# A nanobody against the acidic and hydrophobic face of TsaE

A binder at this site on TsaE, a tRNA threonylcarbamoyladenosine biosynthesis protein from Schleiferiaceae, had to solve a mixed chemical problem. Exposed hydrophobic side chains lay among carboxylates, so covering the former meant coming close to charges that are costly to strip of water. Nothing here was made or assayed; all structures and binding effects were computed.

Target sequence: MDGMIQIYSPEEYEKVAEILLTTYKHIKLWLFDGPMGAGKTTFIRALMQKAGVKDVVSSPTFALVNEYERADGEPVYHLDCYRLSGIDEAIQAGIDEIVTSGKWCLIEWPKIIEPLLWGTALLITFEKIDNHRSVLTELKTYE

Starting nanobody: DVQLQASGGGSVQAGGSLRLSCVASQNLDDFELLGWYRQVPGSQRERVALITKEKPYYAGSVEGRFTISRDNAKNSIYLQMNNLKPEDSAVYYCRAATTNNYWGQGTQVTVSS

The predicted pose of the binder on its target:
């Protein structure tokens, strides 16, 4: 049922990223859940690199929305919703238009903006277990 | 189960007005987000207006012409559409959202030159 993956080393991030990009290439909303420090931003960096994103990805501790360009010219949006206070702030920042644009969106801390989403998303849940990471993938539908 | 019933569409000349209504089967305070969207054949639905518990938000193309409002006592949301233009012609859908989305059945608005 669930796609559970264990990651024991940094090299495995790239392998897992490549598998997910191949398997879920038709899914535009990618949601990243899990505690701080669980590897979400590191994994997003690996995903963007494997997808041919030209700009260097940095950890957006205070950034809410970052726009990047793929090799084919299509935009990729990285959203870090950790500091959002509610959906009003998200709407004022233009997030409702971004997440319904049909473009690839990589969203950390998605819970507070879930009322803005519709369609099918890939939910990627990170967990820190002993000396490794567990990544659970599942499809989630927002009718 | 949440149900939304949209009404108030019709045909009008450019410059005219229409008021759309959407009645929910339950209290509007159960939802984080309420709104109106529109769709022409062959296109994706687009945001027209949203209303949260705090305030309304509008697409740039309708700002100053459209007003979204809510009446909790009647479980209803409204869209007052003034100074209508031919490019406003579409099927209008109301929406109520939590982690789930609920959509009305749509109401046709046709604006003729």
């Amino acid at each position: 049922m669930d796609g559970m993956i264990q990651i024991y080393s940094p090299e495995e991030y790239e392998k897992v990223a490549e598998i997910l990009l191949t398997t879920y290439k038709h899914i535009k909303l990618w949601l990243f859940d899990g505690p701080m420090g669980a590897g979400k931003t590191t994994f997003i960096r690996a995903l963007m690199q494997k997808a041919g994103v030209k700009d260097v990805v940095s950890s957006p501790t205070f950034a809410l929305v970052n726009e990047y360009e793929r090799a084919d010219g299509e935009p990729v949006y990285h959203l870090d919703c950790y500091r959002l206070s509610g959906i009003d702030e998200a709407i004022q920042a233009g997030i409702d238009e971004i997440v319904t644009s049909g473009k690839w969106c990589l969203i950390e801390w998605p819970k507070i903006i879930e009322p803005l989403l519709w369609g099918t998303a890939l939910l990627i849940t990170f967990e820190k277990i002993d000396n490794h990471r567990s990544v659970l993938t599942e499809l989630k539908t927002y009718e | 189960d949440v149900q939304l019933q949209a009404s108030g569409g019709g045909s009008v000349q450019a410059g005219g007005s229409l008021r759309l209504s959407c009645v929910a089967s339950q209290n509007l305070d159960d939802f984080e987000l309420l709104g109106w969207y529109r769709q022409v054949p062959g296109s994706q639905r687009e945001r027209v207006a949203l209303i949260t518990k705090e305030k309304p938000y509008y697409a740039g193309s309708v700002e100053g012409r459209f007003t979204i409002s809510r009446d909790n006592a009647k479980n209803s949301i409204y869209l007052q559409m003034n100074n209508l233009k031919p490019e406003d012609s579409a099927v209008y859908y109301c929406r109520a959202a939590t982690t789930n989305n609920y959509w009305g059945q749509g109401t046709q608005v046709t604006v003729s030159s």

Residues are numbered sequentially along each chain, without an antibody numbering scheme.

In the starting model, the nanobody's CDR2 lay against a helical stretch of the target carrying Ile87, Asp88, Ile91 and Gln92, while framework Arg47 formed salt bridges to the target's Asp96 and Glu97. CDR1 and CDR3 met the target's Pro115, and CDR3 continued toward its Leu117 and terminal Glu143. The binder's Tyr37, Arg95 and Trp103 gathered around the target's Trp118. Each variant was built on and compared with the reference, the best design up to that point.

## The patch around the target's Ile87 and Pro115

With Glu32→Tyr in CDR1, predicted affinity fell. The tyrosine rested on the target's Pro115, as the glutamate had, and the binder's Thr99 lost its contact with the target's Glu114. Aromatic rings often stack well on proline, but this one found no new partner to offset the loss. The starting design remained the reference.

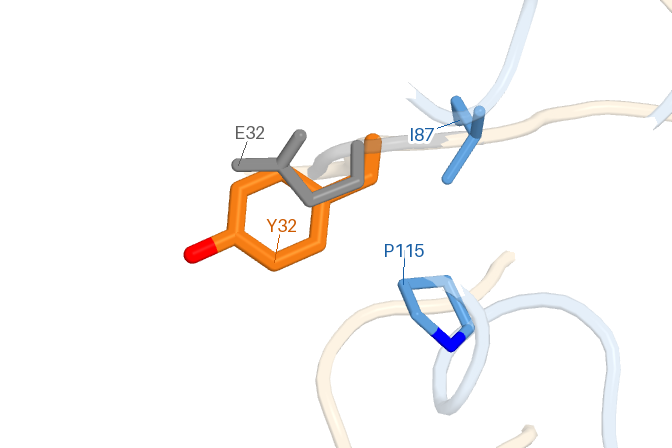
Glu32→Tyr beside the target's Ile87 and Pro115, with the old side chain in gray, the new one in orange and target residues in blue. Only one of the repeated predictions is pictured each time, with dashes for its possible hydrogen bonds; some don't hold up in repeat predictions, and the text doesn't count them.

The next variant combined Leu33→Asn in CDR1 with Thr52→Val in CDR2. Predicted affinity fell sharply, and the nanobody could no longer be placed with confidence. Leu33 had covered the target's Ile87 and Pro115, while Thr52 had touched Ile87 and hydrogen-bonded to Asp88. The pair put a polar amide where the target was hydrophobic and removed a hydroxyl that had served a carboxylate. Either mismatch could have been responsible, and both substitutions were dropped.

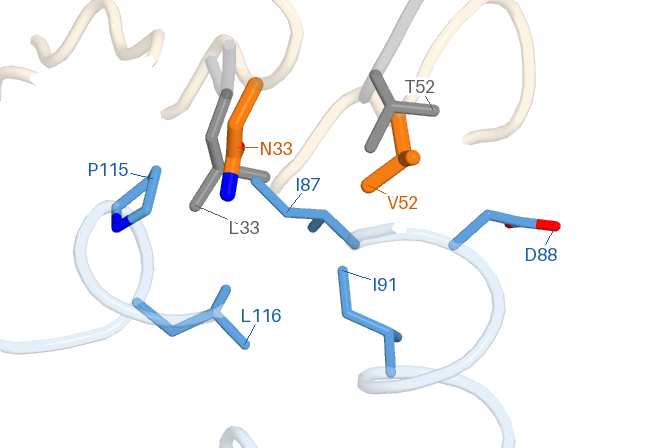
Thr52→Val and Leu33→Asn, with the target's Ile87, Asp88, Ile91, Pro115 and Leu116.

## The acidic helix and the target's C-terminus

Leu50→Pro in CDR2, together with Asn101→Ser in CDR3, raised predicted affinity. Leu50 had lain against the target's Ile91, whereas the proline only grazed Asp96. Asn101 had hydrogen-bonded to the backbone of the target's Leu117 and leaned on Glu143; the serine merely brushed these and Pro115.

Both positions thus made less contact, and the gains appeared elsewhere. The binder's Tyr57 acquired a hydrogen bond to the target's Gln92 and its Trp103 reached Glu143, although Thr52 left Ile87. Smaller residues may have let the nanobody settle differently, but neither substitution could be credited alone. This variant became the reference.

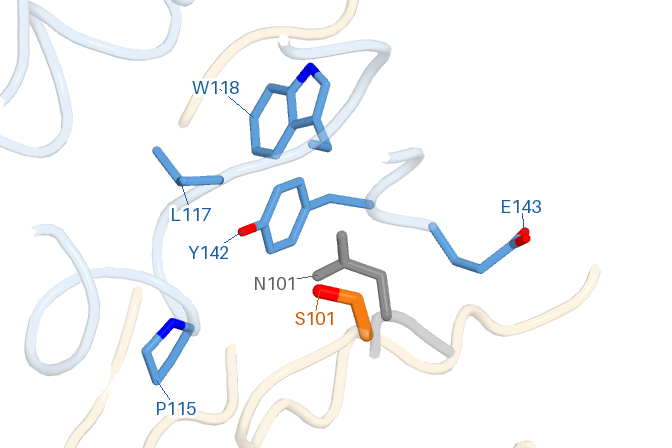
Asn101→Ser among the target's Pro115, Leu117, Trp118, Tyr142 and Glu143.

When Glu32→Tyr was paired with Ser101→His, predicted affinity fell steeply. Locally the histidine looked attractive, hydrogen-bonding to the target backbone at Glu114, Pro115 and Leu117 and packing against Pro115, Leu117 and Tyr142. The binder's Gln44 and Arg95 also gained contacts, with the target's Gly102 and Leu116 respectively.

However, Tyr32 hardly reached Pro115, and the binder lost Arg47's packing on Asp96, Tyr57's bond to Gln92 and Thr99's contact with Glu114. Local gains seemed to have come at the expense of the wider fit. Since Tyr32 had already been unfavorable alone, the histidine's share was uncertain. Neither was kept.

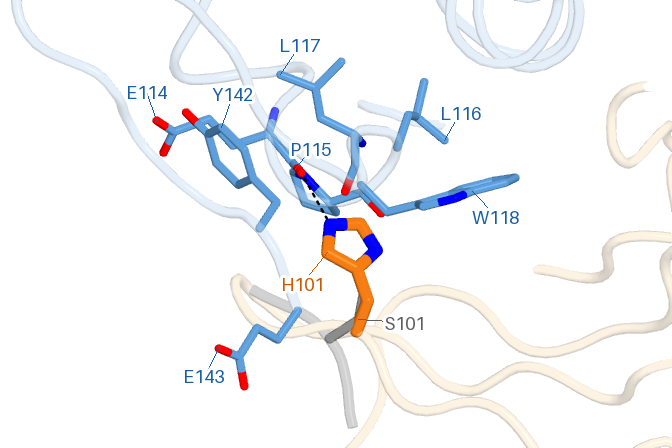
Ser101→His with the target's Glu114 through Trp118, Tyr142 and Glu143.

## CDR2 along the target's Asp88 to Asp96

Tyr57→Trp in CDR2 and Thr99→Asn in CDR3 left predicted affinity about level. Like the tyrosine, the tryptophan covered the target's Asp88, Ile91 and Gln92 and hydrogen-bonded to Asp88, though it lacked the bond to Gln92. Asn99 preserved the contact with the target's Glu114, and the binder's Thr52 returned to Ile87. Another aromatic with a hydrogen-bond donor could apparently do much the same job at position 57. The reference was unchanged.

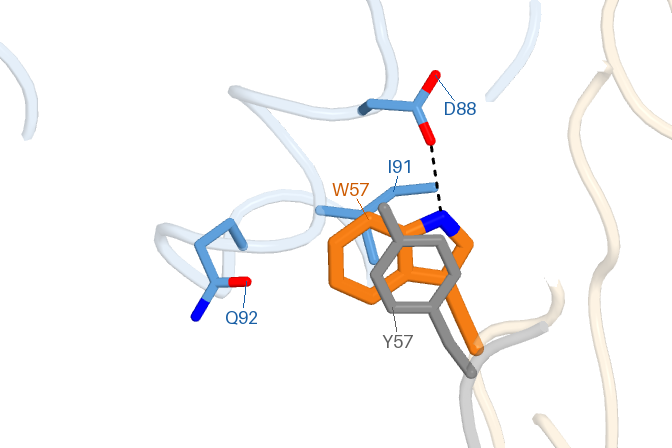
Tyr57→Trp against the target's Asp88, Ile91 and Gln92.

For the neighboring CDR2 substitutions Glu54→His and Lys55→Thr, predicted affinity again held steady. Glu54 had pressed against the target's Asp88 despite their like charges, and Lys55 had skimmed Asp88 and Gln92. Both replacements only brushed Asp88. Removing an acid might have helped, but a positive charge left with it, so the effects may have cancelled or both been small. The pair was not adopted.

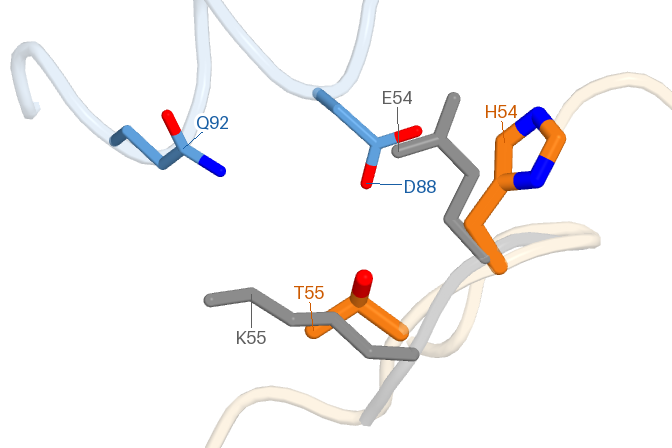
Glu54→His and Lys55→Thr near the target's Asp88 and Gln92.

Predicted affinity fell with Pro50→Asp. Where the binder's proline had been a neutral neighbor of the target's Asp96, there was now a second carboxylate. The binder's Arg47 stopped packing on Glu97, and Tyr57 lost both its packing and its hydrogen bond with Gln92. Charge repulsion plausibly loosened this side of the interface, and the proline stayed.

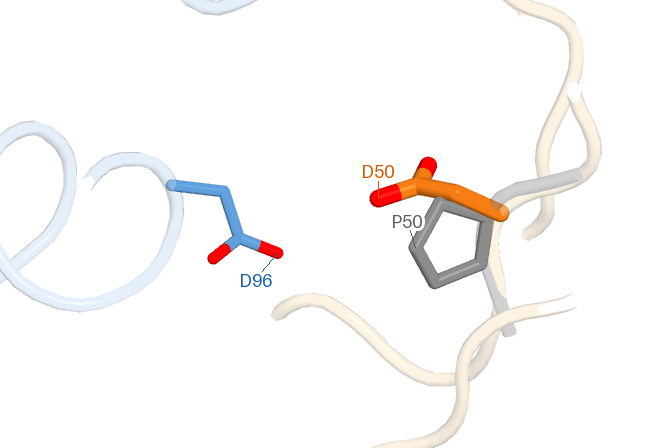
Pro50→Asp next to the target's Asp96.

Tyr57→Leu was then combined with Asn100→Tyr in CDR3, and predicted affinity fell a long way. No reliable bound arrangement emerged, so only the old contacts could be read. Leucine could reproduce neither Tyr57's broad ring nor its hydrogen bonds to the target's Asp88 and Gln92. Asn100 had also had a role, resting on the target's Glu143 and bonding to its backbone. With both sites disturbed, the cause remained open, and the variant was discarded.

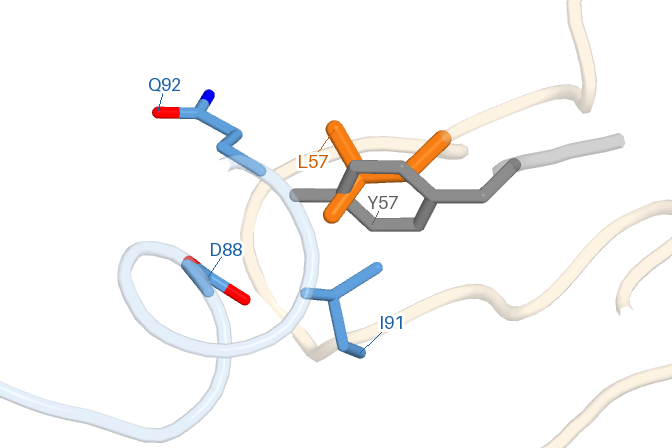
Tyr57→Leu with the target's Asp88, Ile91 and Gln92.

Pairing Lys55→Glu with Tyr57→Leu also produced a large fall in predicted affinity, again without a trustworthy model of the complex. The binder's Lys55 had been only a marginal contact, but reversing its charge near the target's Asp88 could have added repulsion. The leucine, common to both variants, was the simplest suspect, although it was never examined alone. The reference kept Lys55 and Tyr57.

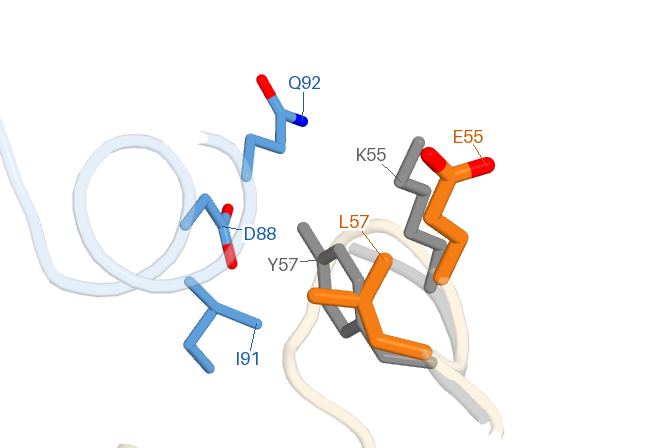
Tyr57→Leu and Lys55→Glu beside the target's Asp88, Ile91 and Gln92.

## CDR3 between the target's Pro115 and Glu143

With Thr98→Gly in CDR3, predicted affinity rose. The threonine had only skimmed the target's Glu114 and Pro115, and the glycine kept just a faint contact with Pro115. Around it, the binder's Arg95 gained a hydrogen bond to the backbone of the target's Glu143 and Ser101 closed onto that same residue, while Thr99 left Glu114. Glycine allows backbone angles that are difficult for other residues, which may have let the loop shift toward the target's C-terminus. This variant became the reference, carrying Pro50, Gly98 and Ser101.

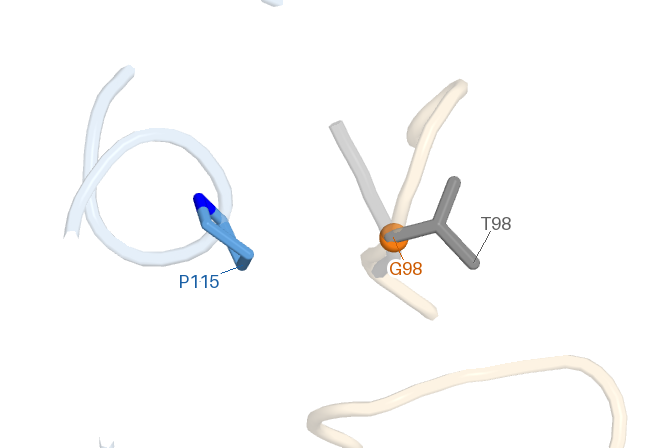
Thr98→Gly near the target's Pro115.

Gly98→Ser with Ser101→Asn lowered predicted affinity. Ser98 brushed the target's Glu114 and Pro115, much as threonine had. Asn101 kept the contact with Glu143 and recovered its original bond to the Leu117 backbone, and the binder's Thr52 regained Ile87. Yet Arg95 lost its bond to the Glu143 backbone. That fitted a preference for glycine at position 98, though the asparagine may have contributed. Both were set aside.

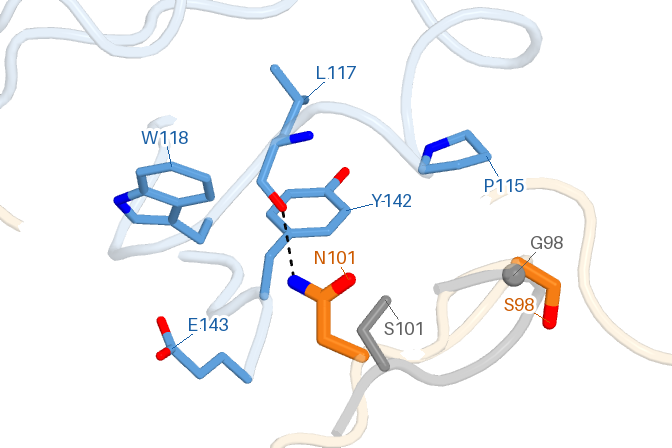
Ser101→Asn and Gly98→Ser, with the target's Pro115, Leu117, Trp118, Tyr142 and Glu143.

Gly98→Glu, made alone, brought a fall in predicted affinity. The glutamate made only glancing contact with the target's Glu114 and Pro115, while the binder's Leu33 came off Ile87 and Arg95 again lost the Glu143 backbone. That bond had now been absent with threonine, serine and glutamate at position 98. The common feature was a side chain of any kind, suggesting a matter of loop shape more than charge. Glycine was retained.

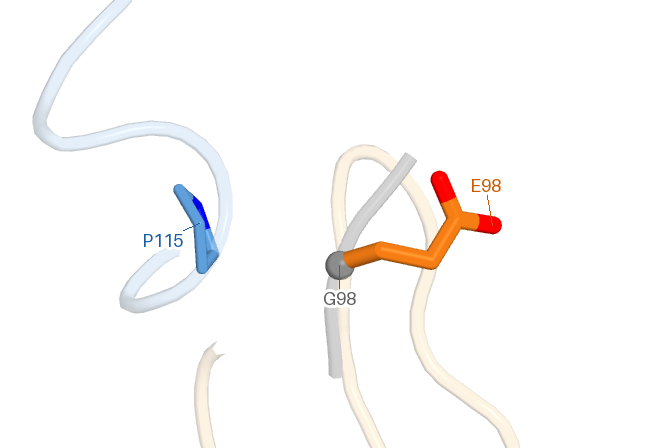
Gly98→Glu near the target's Pro115.

At the base of CDR3, Arg95→Phe made predicted affinity fall. The arginine had lain against the target's Trp118 and hydrogen-bonded to the backbone of Pro115, Leu117 and Glu143. Phenylalanine, with no side-chain donors, packed on Leu116 instead.

The interface rearranged: the binder's Leu33 reached Ile91 and Tyr37 packed and hydrogen-bonded with Asp96, but Arg47's packing on Asp96, Glu54's on Asp88 and Tyr57's bond to Gln92 disappeared. A hydrophobic ring was apparently a poor exchange for a guanidinium able to satisfy exposed backbone oxygens. Arg95 stayed.

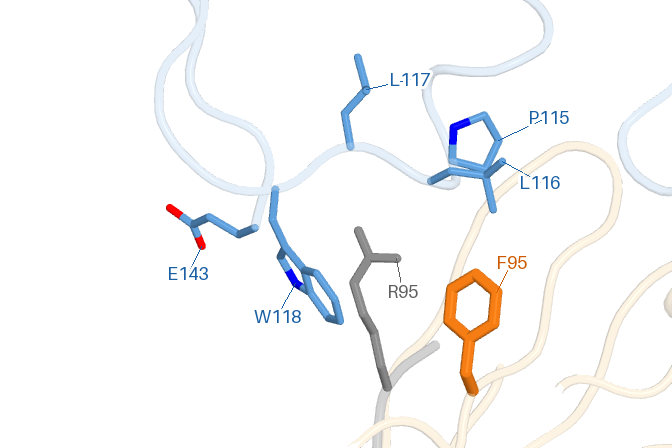
Arg95→Phe among the target's Pro115, Leu116, Leu117, Trp118 and Glu143.

## The face over the target's Ile91 and the interface rim

Back in CDR2, Tyr57→Asp lowered predicted affinity. Of the tyrosine's contacts with the target's Asp88, Ile91 and Gln92, only that with Ile91 survived, and the new carboxylate lay near the target's Asp96. The binder's Arg47 lost its salt bridge to Glu97, and Arg95 left Trp118 as framework Arg45 moved onto it. Lost coverage and repulsion probably both contributed, and the variant was not kept.

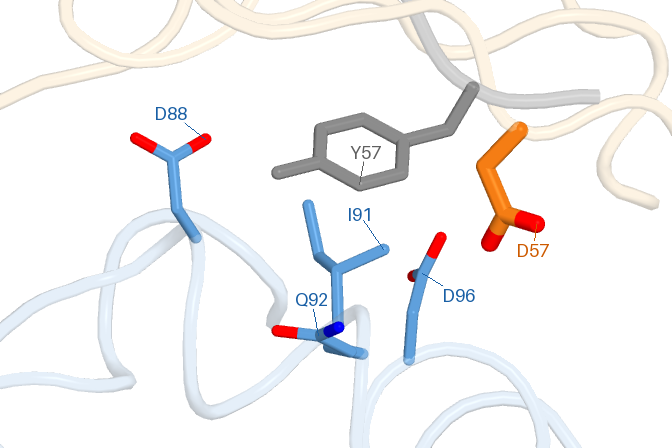
Tyr57→Asp with the target's Asp88, Ile91, Gln92 and Asp96.

With Tyr57→Glu, the fall in predicted affinity was large. The glutamate likewise touched only the target's Ile91, without the hydrogen bonds to Asp88 and Gln92, and the binder's Leu33 lost Ile87. Both acids lacked the ring and donor shared by tyrosine and tryptophan, though the contacts did not explain why the longer one fared worse. Tyr57 remained.

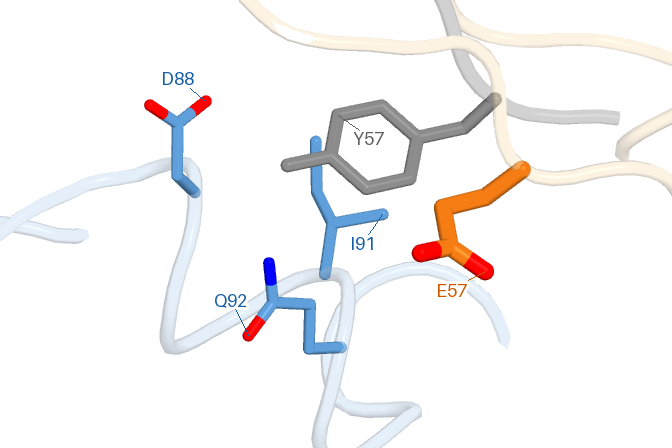
Tyr57→Glu against the target's Asp88, Ile91 and Gln92.

Glu32→Gly in CDR1 and Glu54→Asp in CDR2 together caused a steep fall in predicted affinity. In the reference, Glu32 had grazed the target's Ile87 and Pro115, and Glu54 had rested on Asp88. Neither replacement held a stable contact. The binder's Tyr57 also lost its bond to Gln92, while Arg45 reached Trp118. These modest changes hardly accounted for so large an effect. Glycine may have loosened CDR1, but that was conjecture, and neither substitution was carried forward.

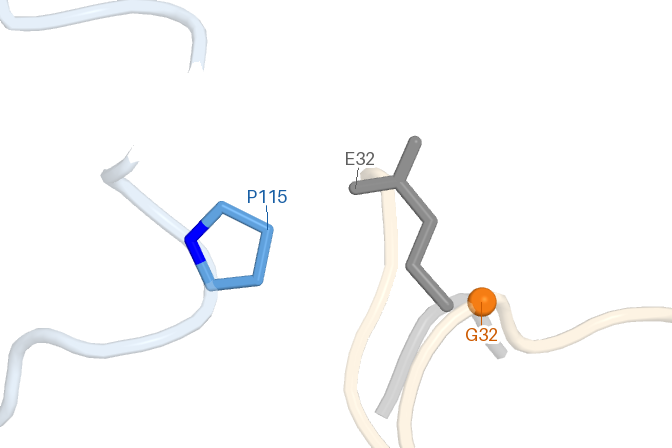
Glu32→Gly near the target's Pro115.

Glu54→Ala on its own left predicted affinity essentially unchanged. The alanine only just reached the target's Asp88, and the binder's Tyr57 lost its bond to Gln92. As with histidine, giving up the glutamate's packing seemed to cost little. This made that loss an unlikely explanation for the preceding variant, leaving Gly32 or some effect peculiar to aspartate. The reference stood.

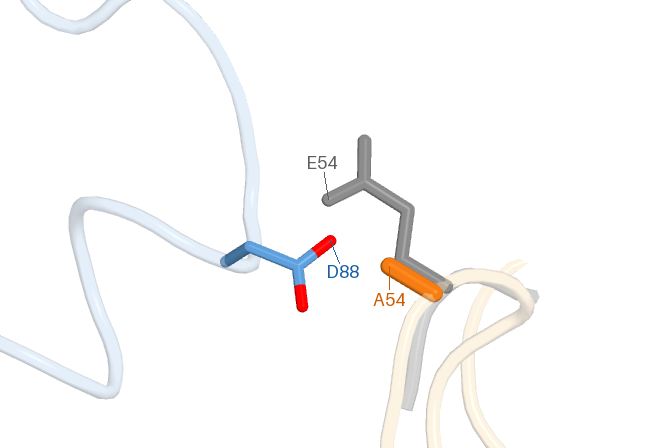
Glu54→Ala beside the target's Asp88.

Predicted affinity stayed about the same with Tyr102→Phe in CDR3. Neither ring made lasting contact with the target, so the missing hydroxyl had no partner there to lose. The substitution was not adopted.

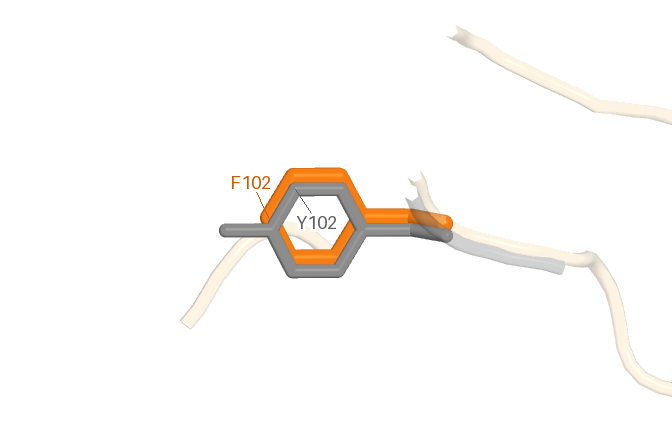
Tyr102→Phe, with no target residue close enough to be drawn.

## The whole interface

The best design carried Leu50→Pro, Thr98→Gly and Asn101→Ser. Its predicted affinity was far above that of the starting nanobody, and its interface was modelled with confidence.

Final nanobody: DVQLQASGGGSVQAGGSLRLSCVASQNLDDFELLGWYRQVPGSQRERVAPITKEKPYYAGSVEGRFTISRDNAKNSIYLQMNNLKPEDSAVYYCRAAGTNSYWGQGTQVTVSS

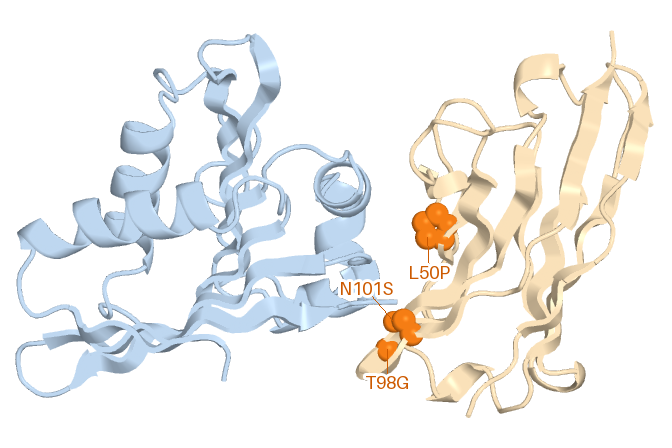
The final complex, with the target in pale blue, the binder in pale orange and the side chains that differ from the start as orange spheres.

The predictions favored a binder that covered this target's hydrophobic patches while offering donors to the oxygens around them. Position 57 called for an aromatic donor, tyrosine or perhaps tryptophan, spanning the target's Asp88, Ile91 and Gln92. Position 95 favored arginine, lying on the target's Trp118 and bonding to the nearby backbone. Leu33 supplied hydrophobic cover for the target's Ile87 and Pro115, and Thr52 a hydroxyl for Asp88, although these two were only changed together. The binder's Arg47 paired with the target's Asp96 and Glu97, Tyr37 and Trp103 flanked Trp118, and Ala97 sat on Pro115; their importance was inferred from contacts alone.

Around those anchors, the predictions favored compact residues: glycine at binder position 98 and, as a pair, proline at 50 and serine at 101. Position 54 accepted alanine and position 102 phenylalanine, without predicted benefit. The models argued against acids at 50, 57 and 98, tyrosine at 32 and phenylalanine at 95, and less directly against leucine at 57. They also cautioned against judging a side chain by its own contacts, since the retained substitutions touched the target less than the residues they replaced, while their neighbors engaged it more closely.